# Substitutions in a minibinder against a DUF3791 domain-containing protein

The target is a bacterial DUF3791 domain-containing protein.

Target sequence: MKTTKPDYGLNEIEFAIFCIENIATSLNKDSVETYDILKTTGILDEYILPCYDVLHTQGKDYIINDIIELMKRKGVEERSDKV

Starting minibinder: MSEKYSIEALMRKNPKKGRYYFLVQIYDEEGNPLFQFIMLGVKGKDGSYKYYMLDLNIDPEDEEEVKEVARRYFEEEIEDPEEAFEEFERRLKQ

The two are predicted to dock like this:
């Protein structure tokens, strides 16, 4: 039986775009590159989109920095697991 | 394949110059919502746009079909993201 990902509403999608662009700016990275990192680490699908209701009520700077910290931890954790 | 799909941009966002996001909805022949994804247009230094599909909720088995339909929509229907952005806005106001 096939499983489809949940469809997200406009608010969730706008929030995802907001995160991508602000993280890209903070890290001085390309928006496509930033999206790819968020997608491959699972942060986009498992954190940003599912937790929209809570996250969008937080301060902008706090959320963006929190996500950047997660990106760094997942990158480091993946390398450490190979050692 | 040459299936008859309808395509609509449900939302657009221009967070900074030269970056246009479109929330694209594809409908089947009966008008039922079928696929949804984000298309990102990025303006290069030469003034041309490159388009990227940001797959937010498409199963891997459907990706090729969705990419082909989206490519047709943006290659055949949208020469200028700013103009497409304005056209999408006009449709929302109707």
């Amino acid at each position: 039986m096939k499983t489809t990902k949940p469809d997200y509403g406009l608010n969730e999608i706008e929030f995802a775009i907001f995160c991508i662009e602000n993280i890209a700016t903070s890290l001085n990275k390309d928006s496509v590159e930033t999206y790819d990192i968020l997608k491959t680490t699972g942060i986009l699908d498992e954190y940003i989109l599912p937790c929209y209701d809570v996250l969008h009520t937080q301060g902008k700077d706090y959320i963006i920095n929190d996500i950047i910290e997660l990106m760094k931890r997942k990158g480091v954790e993946e390398r450490s697991d190979k050692v | 394949m040459s299936e008859k799909y309808s395509i609509e941009a449900l939302m657009r966002k221009n967070p900074k110059k030269g970056r246009y996001y479109f929330l694209v909805q594809i409908y089947d022949e009966e008008g039922n919502p079928l696929f949804q994804f984000i298309m990102l247009g990025v303006k290069g230094k030469d003034g041309s746009y490159k388009y990227y599909m940001l797959d937010l909720n498409i199963d891997p088995e459907d990706e090729e079909e969705v990419k082909e339909v989206a490519r047709r929509y943006f290659e055949e229907e949208i020469e200028d993201p700013e103009e497409a952005f304005e056209e999408f806005e006009r449709r929302l106001k109707q």

Every structure, contact, gain, loss and neutral effect described here is a computational estimate, not a laboratory measurement.

## 1. M11N/K13Q/Y52W

As far as binding the target goes, M11N/K13Q/Y52W was predicted to be strongly detrimental, so the starting design remained the incumbent. In that design, Met11 on strand 1 packed on target Leu10, Ile13 and Glu14. Lys13, on the same strand, packed on Glu14 and Ile17 and formed a salt bridge with Glu14, while Tyr52 on strand 4 packed on Val32. The variant gave no reliable pose. Asn11 is less greasy than Met and Gln13 carries no charge to pair with Glu14, which may have contributed, but the three effects cannot be separated.

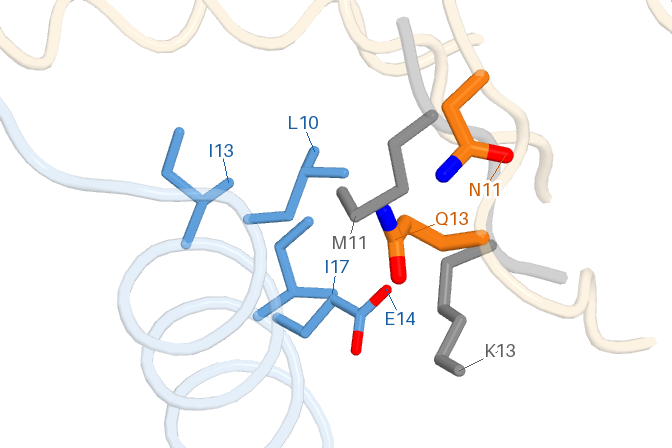
Close-up of M11N and K13Q near target Leu10, Ile13, Glu14 and Ile17, with the old side chains gray, the new ones orange and the target's residues blue. Here and below, any dashes link polar atoms that lie close in one sampled model; a bond that most other predictions lack is treated as absent in the text.

## 2. L10I

L10I appeared strongly detrimental to binding in the predictions, and the incumbent stood. Binder Leu10, on strand 1, made only slight contact with the target's own Leu10. Ile is just as hydrophobic, so lost greasiness is not the explanation. The variant's pose was too uncertain to read, and the contacts do not account for so large a drop.

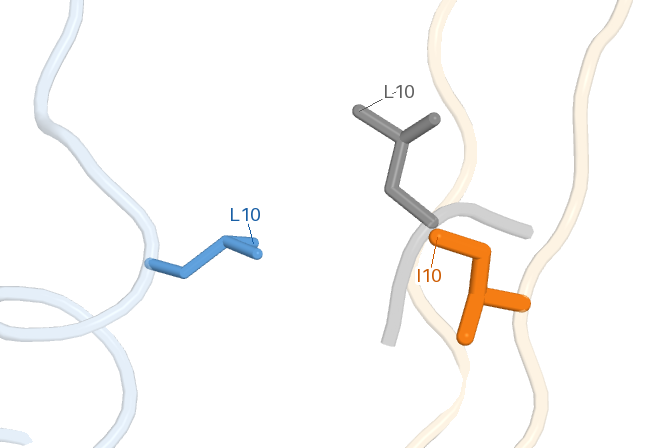
Close-up of L10I beside target Leu10, with the variant laid onto the earlier design's pose.

## 3. L10Y

The L10Y variant was scored, and the predicted verdict was strongly detrimental; the incumbent was kept. This placed a large, polar-tipped aromatic ring where binder Leu10 had lightly touched target Leu10. Again no dependable pose emerged. Tyr's bulk may have been hard to accommodate, although size alone cannot explain this position, since the similarly sized Ile had fared badly too.

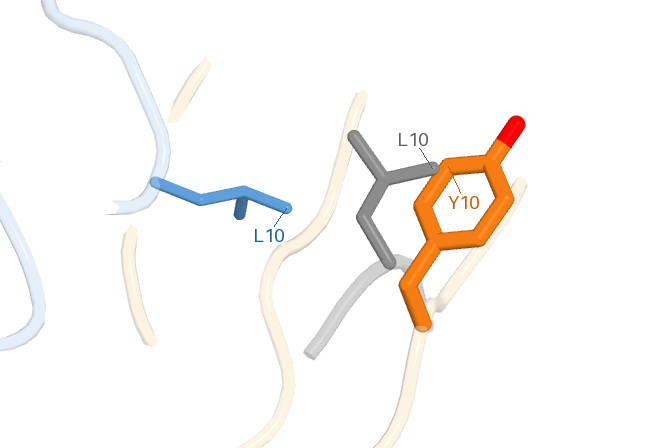
Close-up of L10Y beside target Leu10.

## 4. R19K

As far as binding the target goes, R19K was predicted to be beneficial, and it was carried forward as the new incumbent. Arg19, on strand 2, had hydrogen-bonded to target Ser31. Lys19 kept that bond and added a salt bridge with Glu21. Both side chains are positively charged, so the gain probably reflects a better placed charge rather than a new kind of chemistry.

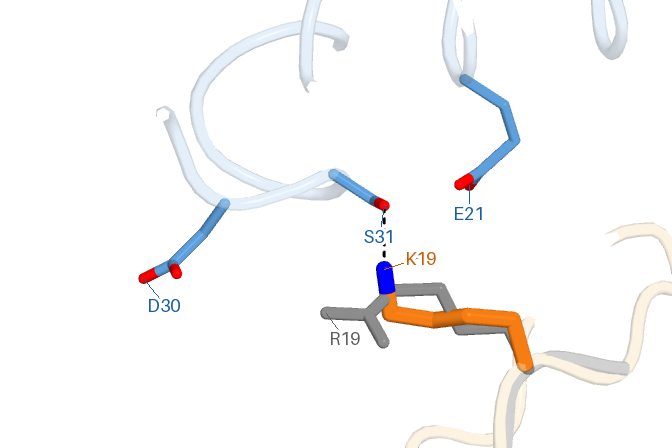
Close-up of R19K with target Glu21, Asp30 and Ser31.

## 5. M11P/L56I/F85W

M11P/L56I/F85W appeared strongly detrimental to binding in the predictions, leaving the R19K design as the incumbent. There, Met11 packed on target Glu14 and Ile17, and Leu56, in the loop after strand 4, packed on Ile13 and Leu44. Phe85, on helix 2, had no lasting target contact. The variant's pose could not be trusted. Pro cannot donate a backbone hydrogen bond, so it may have disturbed strand 1, but no single substitution can be blamed.

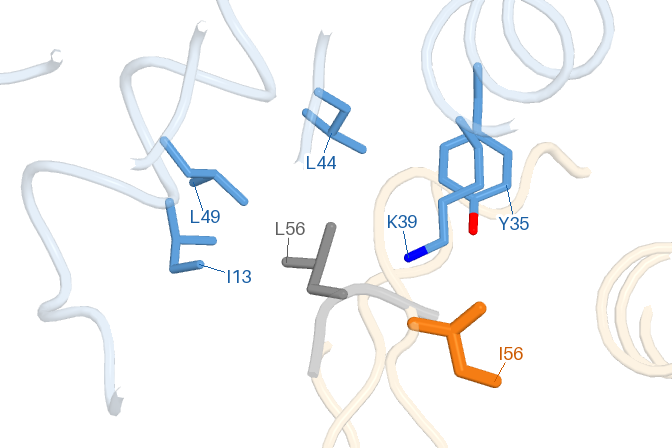
Close-up of L56I with target Ile13, Tyr35, Lys39, Leu44 and Leu49, the variant laid onto the earlier design's pose.

## 6. L23W

The L23W variant was scored, and the predicted verdict was inconsequential; the incumbent was retained. Leu23, on strand 2, packed on target Ile13. Trp23 reached further, covering Gly9, Leu10 and Ile13, and as the pose shifted Leu56 gained packing on Tyr35. Against that, Met11 lost its packing on Glu14. The larger aromatic surface may simply have been offset by the loss on strand 1.

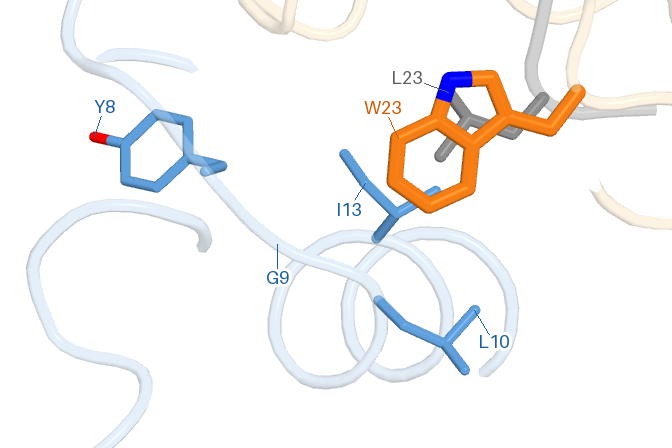
Close-up of L23W with target Tyr8, Gly9, Leu10 and Ile13.

## 7. L10M

As far as binding the target goes, L10M was predicted to be detrimental, though less severely than the two earlier substitutions at this position, and the incumbent stayed. Met10 held no lasting contact with the target. Arg12 and Leu23 both gained packing on target Leu10, but Met11 lost its packing on Glu14 and Lys13 lost its salt bridge with the same residue. The lost charge pairing is a plausible reason for the decline.

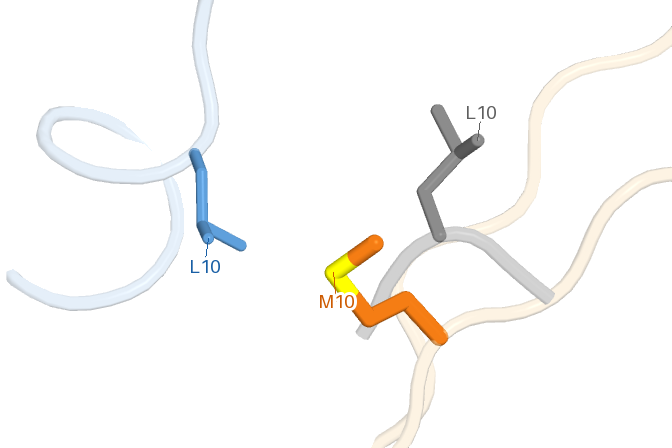
Close-up of L10M beside target Leu10.

## 8. P33S/L40W/D55Y

P33S/L40W/D55Y appeared strongly detrimental to binding in the predictions, so the incumbent was unchanged. Pro33, in a loop, had no steady target contact. Leu40, on strand 3, brushed Ser31 and Val32, and Asp55, on strand 4, hydrogen-bonded through its backbone to Tyr35 and Lys39. No convincing pose was found for the variant. Two bulky aromatics introduced at once may have been too much for the site, but the trial does not show which change mattered.

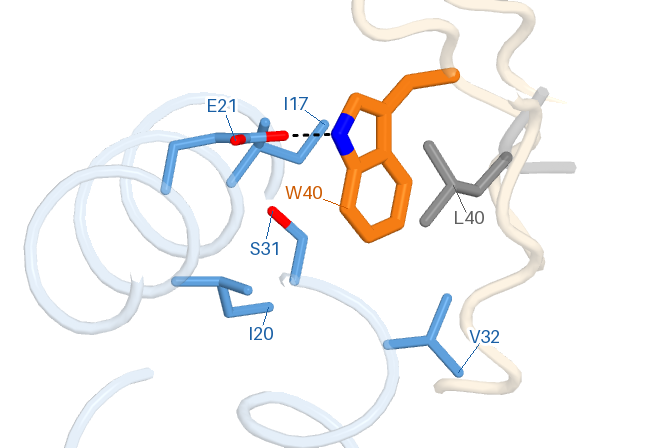
Close-up of L40W with target Ile17, Ile20, Glu21, Ser31 and Val32.

## 9. K16R/Y21I/I58W

The K16R/Y21I/I58W variant was scored, and the predicted verdict was strongly detrimental; the incumbent held. Lys16, in a loop, lightly touched target Glu21 and Thr25. Tyr21, on strand 2, packed on Ile17 and Glu21 and hydrogen-bonded to Glu21, while Ile58, in a loop, made a backbone hydrogen bond to Lys5. The new pose was unreliable. Ile21 cannot form a side-chain hydrogen bond with Glu21, a possible factor among three joined changes.

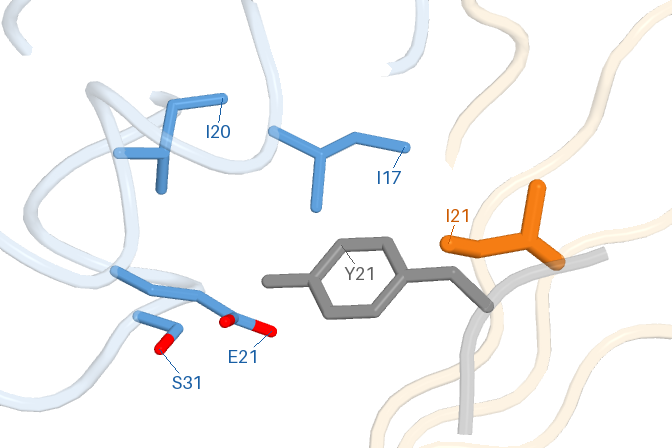
Close-up of Y21I with target Ile17, Ile20, Glu21 and Ser31.

## 10. K19F

As far as binding the target goes, K19F was predicted to be strongly detrimental, and Lys19 stayed in the incumbent. That residue had supplied the salt bridge with target Glu21 and the hydrogen bond to Ser31. Phe offers neither charge nor hydrogen bonding, which probably suits this polar pair poorly. The variant's modelled pose was not dependable, so any replacement contacts are unknown.

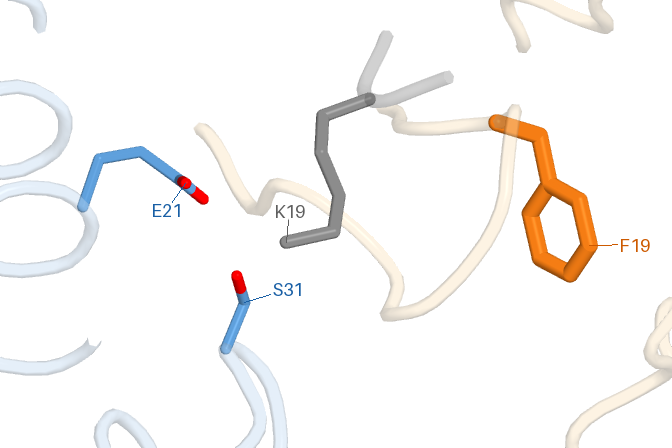
Close-up of K19F with target Glu21 and Ser31, the variant laid onto the earlier design's pose.

## 11. Y21H

Y21H appeared strongly detrimental to binding in the predictions, and the incumbent was kept. Tyr21 had combined packing on target Ile17 and Glu21 with a hydrogen bond to Glu21. His is also aromatic and can hydrogen-bond, but it is smaller and more polar, so it may have covered Ile17 less well. With no trustworthy pose, that remains a guess.

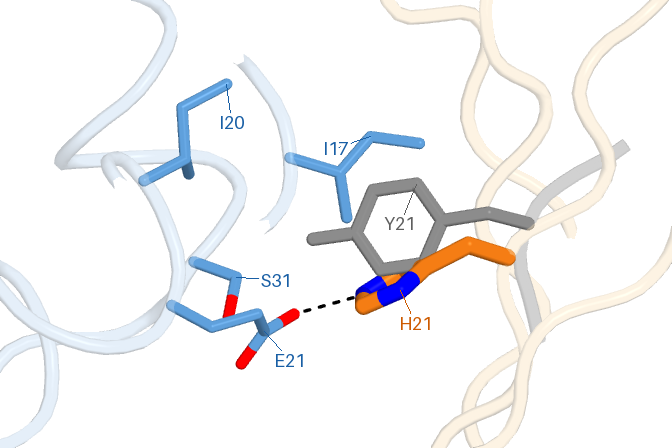
Close-up of Y21H with target Ile17, Ile20, Glu21 and Ser31.

## 12. L54A

The L54A variant was scored, and the predicted verdict was strongly detrimental; the incumbent remained. Leu54, on strand 4, packed on target Tyr35. Ala54 retained only a backbone hydrogen bond to Tyr35, and the pose shifted. Tyr21 gained packing on Ile20, and Leu40 on Val32 and Tyr35, but Lys13 lost both its packing on Glu14 and its salt bridge there, and Asp55 lost its backbone bond to Tyr35. Ala's small side chain probably left Tyr35 poorly covered.

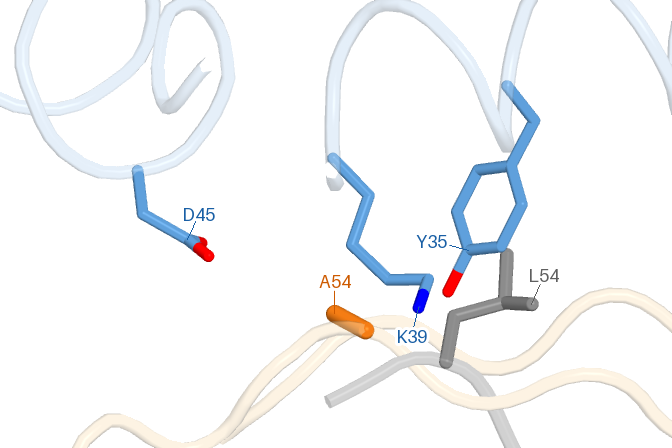
Close-up of L54A with target Tyr35, Lys39 and Asp45, the old binder laid onto the new pose.

## 13. Y21A/L23N/Q36R

As far as binding the target goes, Y21A/L23N/Q36R was predicted to be strongly detrimental, and the incumbent stood. Tyr21 packed on target Ile17 and Glu21 and hydrogen-bonded to Glu21; Leu23 packed on Ile13; Gln36, on strand 3, lightly touched Tyr8 and Ile13. The variant had no reliable pose. Ala21 and Asn23 together removed much hydrophobic surface, a likely contributor, though the shares of the three changes are unknown.

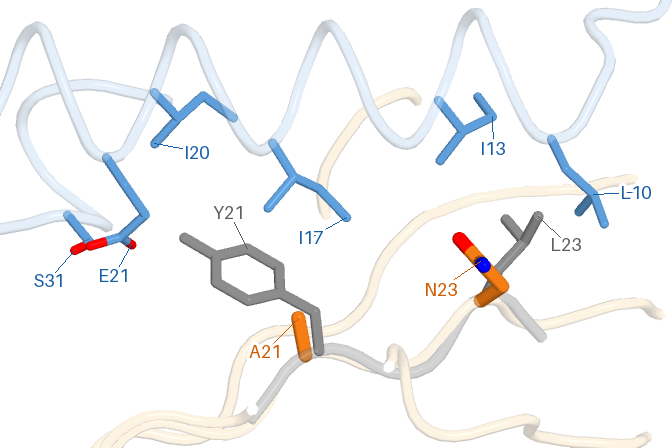
Close-up of Y21A and L23N with target Leu10, Ile13, Ile17, Ile20, Glu21 and Ser31, the variant laid onto the earlier design's pose.

## 14. Y21D

Y21D appeared strongly detrimental to binding in the predictions, so Tyr21 was retained in the incumbent. The substitution replaced an aromatic residue that packed on target Ile17 and Glu21, and hydrogen-bonded to Glu21, with a small acid. Asp's negative charge would be expected to repel Glu21. The pose was again too uncertain to show where the new side chain went.

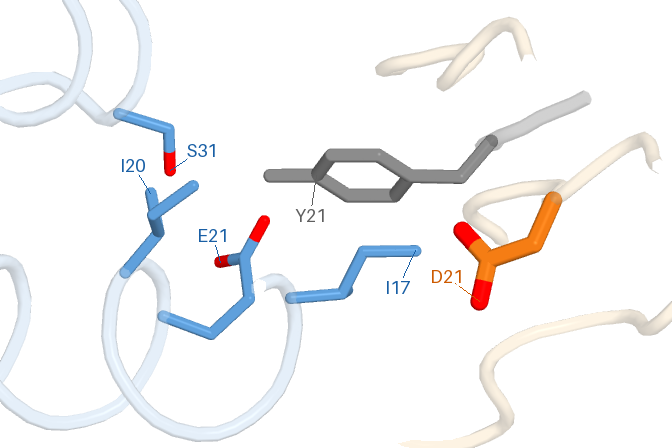
Close-up of Y21D with target Ile17, Ile20, Glu21 and Ser31.

## 15. P33F

The P33F variant was scored, and the predicted verdict was detrimental; the incumbent was unchanged. Pro33 had no steady target contact, whereas Phe33 packed on Thr4, Lys5 and Pro6 and formed a backbone-to-backbone hydrogen bond with Thr3. Leu23 also gained packing on target Leu10. Yet Lys13 lost its salt bridge with Glu14, and Asn57 its packing on Lys5. The new contacts evidently did not compensate in the prediction, perhaps because of that lost charge pair.

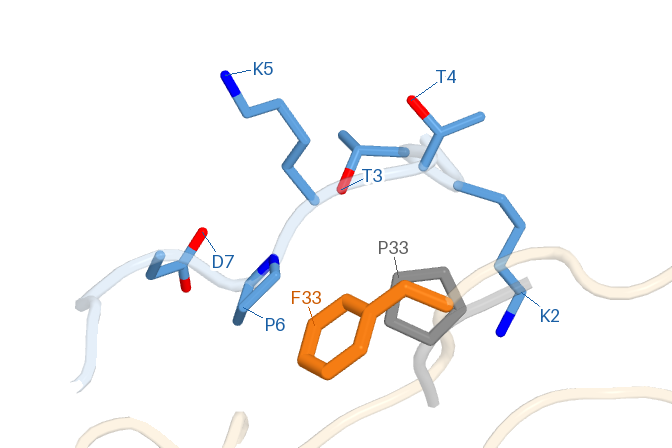
Close-up of P33F with target Lys2, Thr3, Thr4, Lys5, Pro6 and Asp7.

## 16. L23I/G41A/D55G

As far as binding the target goes, L23I/G41A/D55G was predicted to be beneficial, and all three substitutions joined R19K in the new incumbent. Leu23 had packed on target Ile13; Ile23 packed on Leu10, Ile13 and Ile17. Position 41, on strand 3, had no steady contact before or after. Gly55 kept the backbone hydrogen bond to Tyr35 but not the one to Lys39. The pose shifted: binder Leu10 now packed on target Leu10 and Tyr21 bonded to Ser31, while Met11 and Lys13 lost their contacts with Glu14. The wider hydrophobic contact of Ile23 may have helped, but the trial does not isolate it.

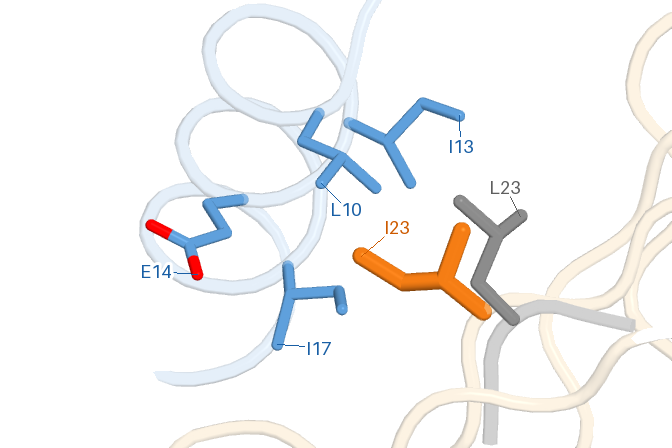
Close-up of L23I with target Leu10, Ile13, Glu14 and Ile17.

## 17. L56V

L56V appeared strongly detrimental to binding in the predictions, and the incumbent was kept. Leu56 packed on target Ile13; the shorter Val56 packed on Leu49 instead, while Lys13 gained packing on Ile17. Both residues are hydrophobic, so the loss of reach to Ile13 is the likelier problem, though one exchanged contact hardly explains so large a drop.

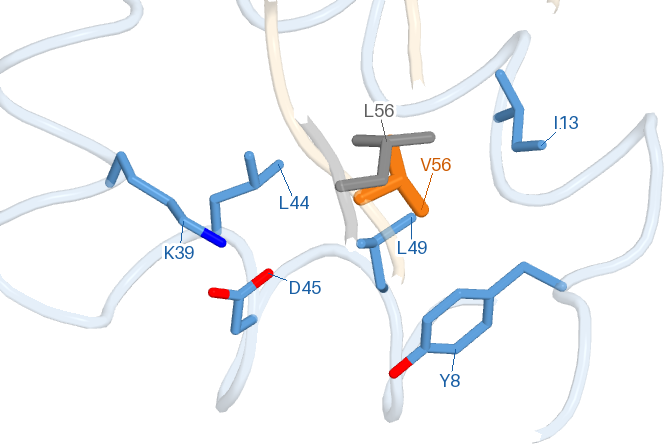
Close-up of L56V with target Tyr8, Ile13, Lys39, Leu44, Asp45 and Leu49.

## 18. R12A

The R12A variant was scored, and the predicted verdict was strongly beneficial; it became the new incumbent. Arg12, on strand 1, had packed on target Glu14 and formed a salt bridge with it. Ala12 had no steady contact, but Lys13 regained its salt bridge with Glu14, and Met11 packed on Leu10 and Glu14. Removing one of two neighboring positive charges may have left Glu14 free to pair with Lys13.

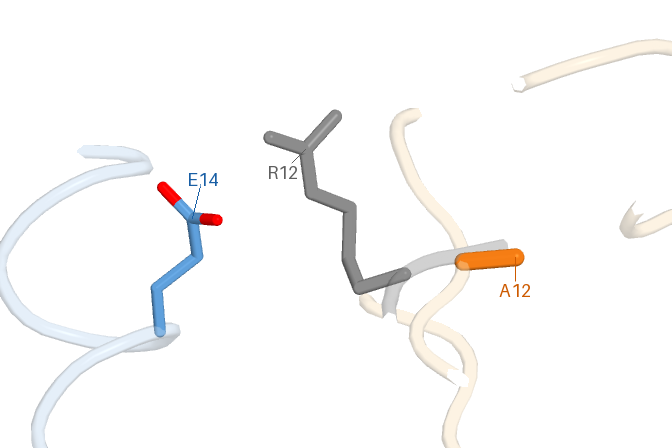
Close-up of R12A beside target Glu14.

## The best design and what this target wants

The best design overall was the last incumbent, carrying R12A, R19K, L23I, G41A and D55G; it was predicted to bind far better than the start.

Final minibinder: MSEKYSIEALMAKNPKKGKYYFIVQIYDEEGNPLFQFIMLAVKGKDGSYKYYMLGLNIDPEDEEEVKEVARRYFEEEIEDPEEAFEEFERRLKQ

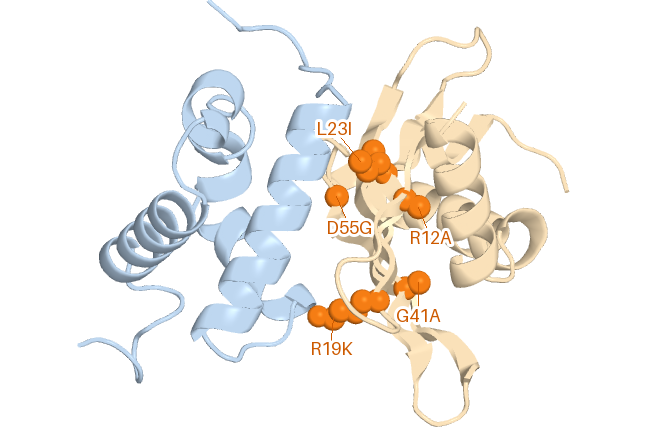
The whole final complex, with the target pale blue, the binder pale orange and the side chains that differ from the start shown as orange spheres.

The predictions favor a hydrophobic center ringed by well-placed charge. Position 23 does best with a greasy side chain over target Leu10, Ile13 and Ile17: Trp was neutral, and Ile came with a gain, though alongside two other changes. Leu is favored at position 54, against Tyr35, and at position 56, near Ile13; trimming either one alone was costly. Leu is also the safest choice at position 10, where Ile, Tyr and Met all lost ground for reasons the contacts leave unclear.

Position 21 calls for Tyr, which joins packing on Ile17 to hydrogen bonding with Glu21. His and Asp each failed there alone, and Ile and Ala failed in combinations. At position 19, Lys is favored for Glu21 and Ser31, ahead of Arg and far ahead of Phe. Glu14 appears best served by Lys13, with a small neutral residue at position 12.

The predictions advise against placing an acid opposite Glu21, and against judging a substitution by its new contacts alone: Phe33 gained several and still lost. The evidence on positions 11, 13, 52 and 55 is weaker, because their substitutions were tried only in combination.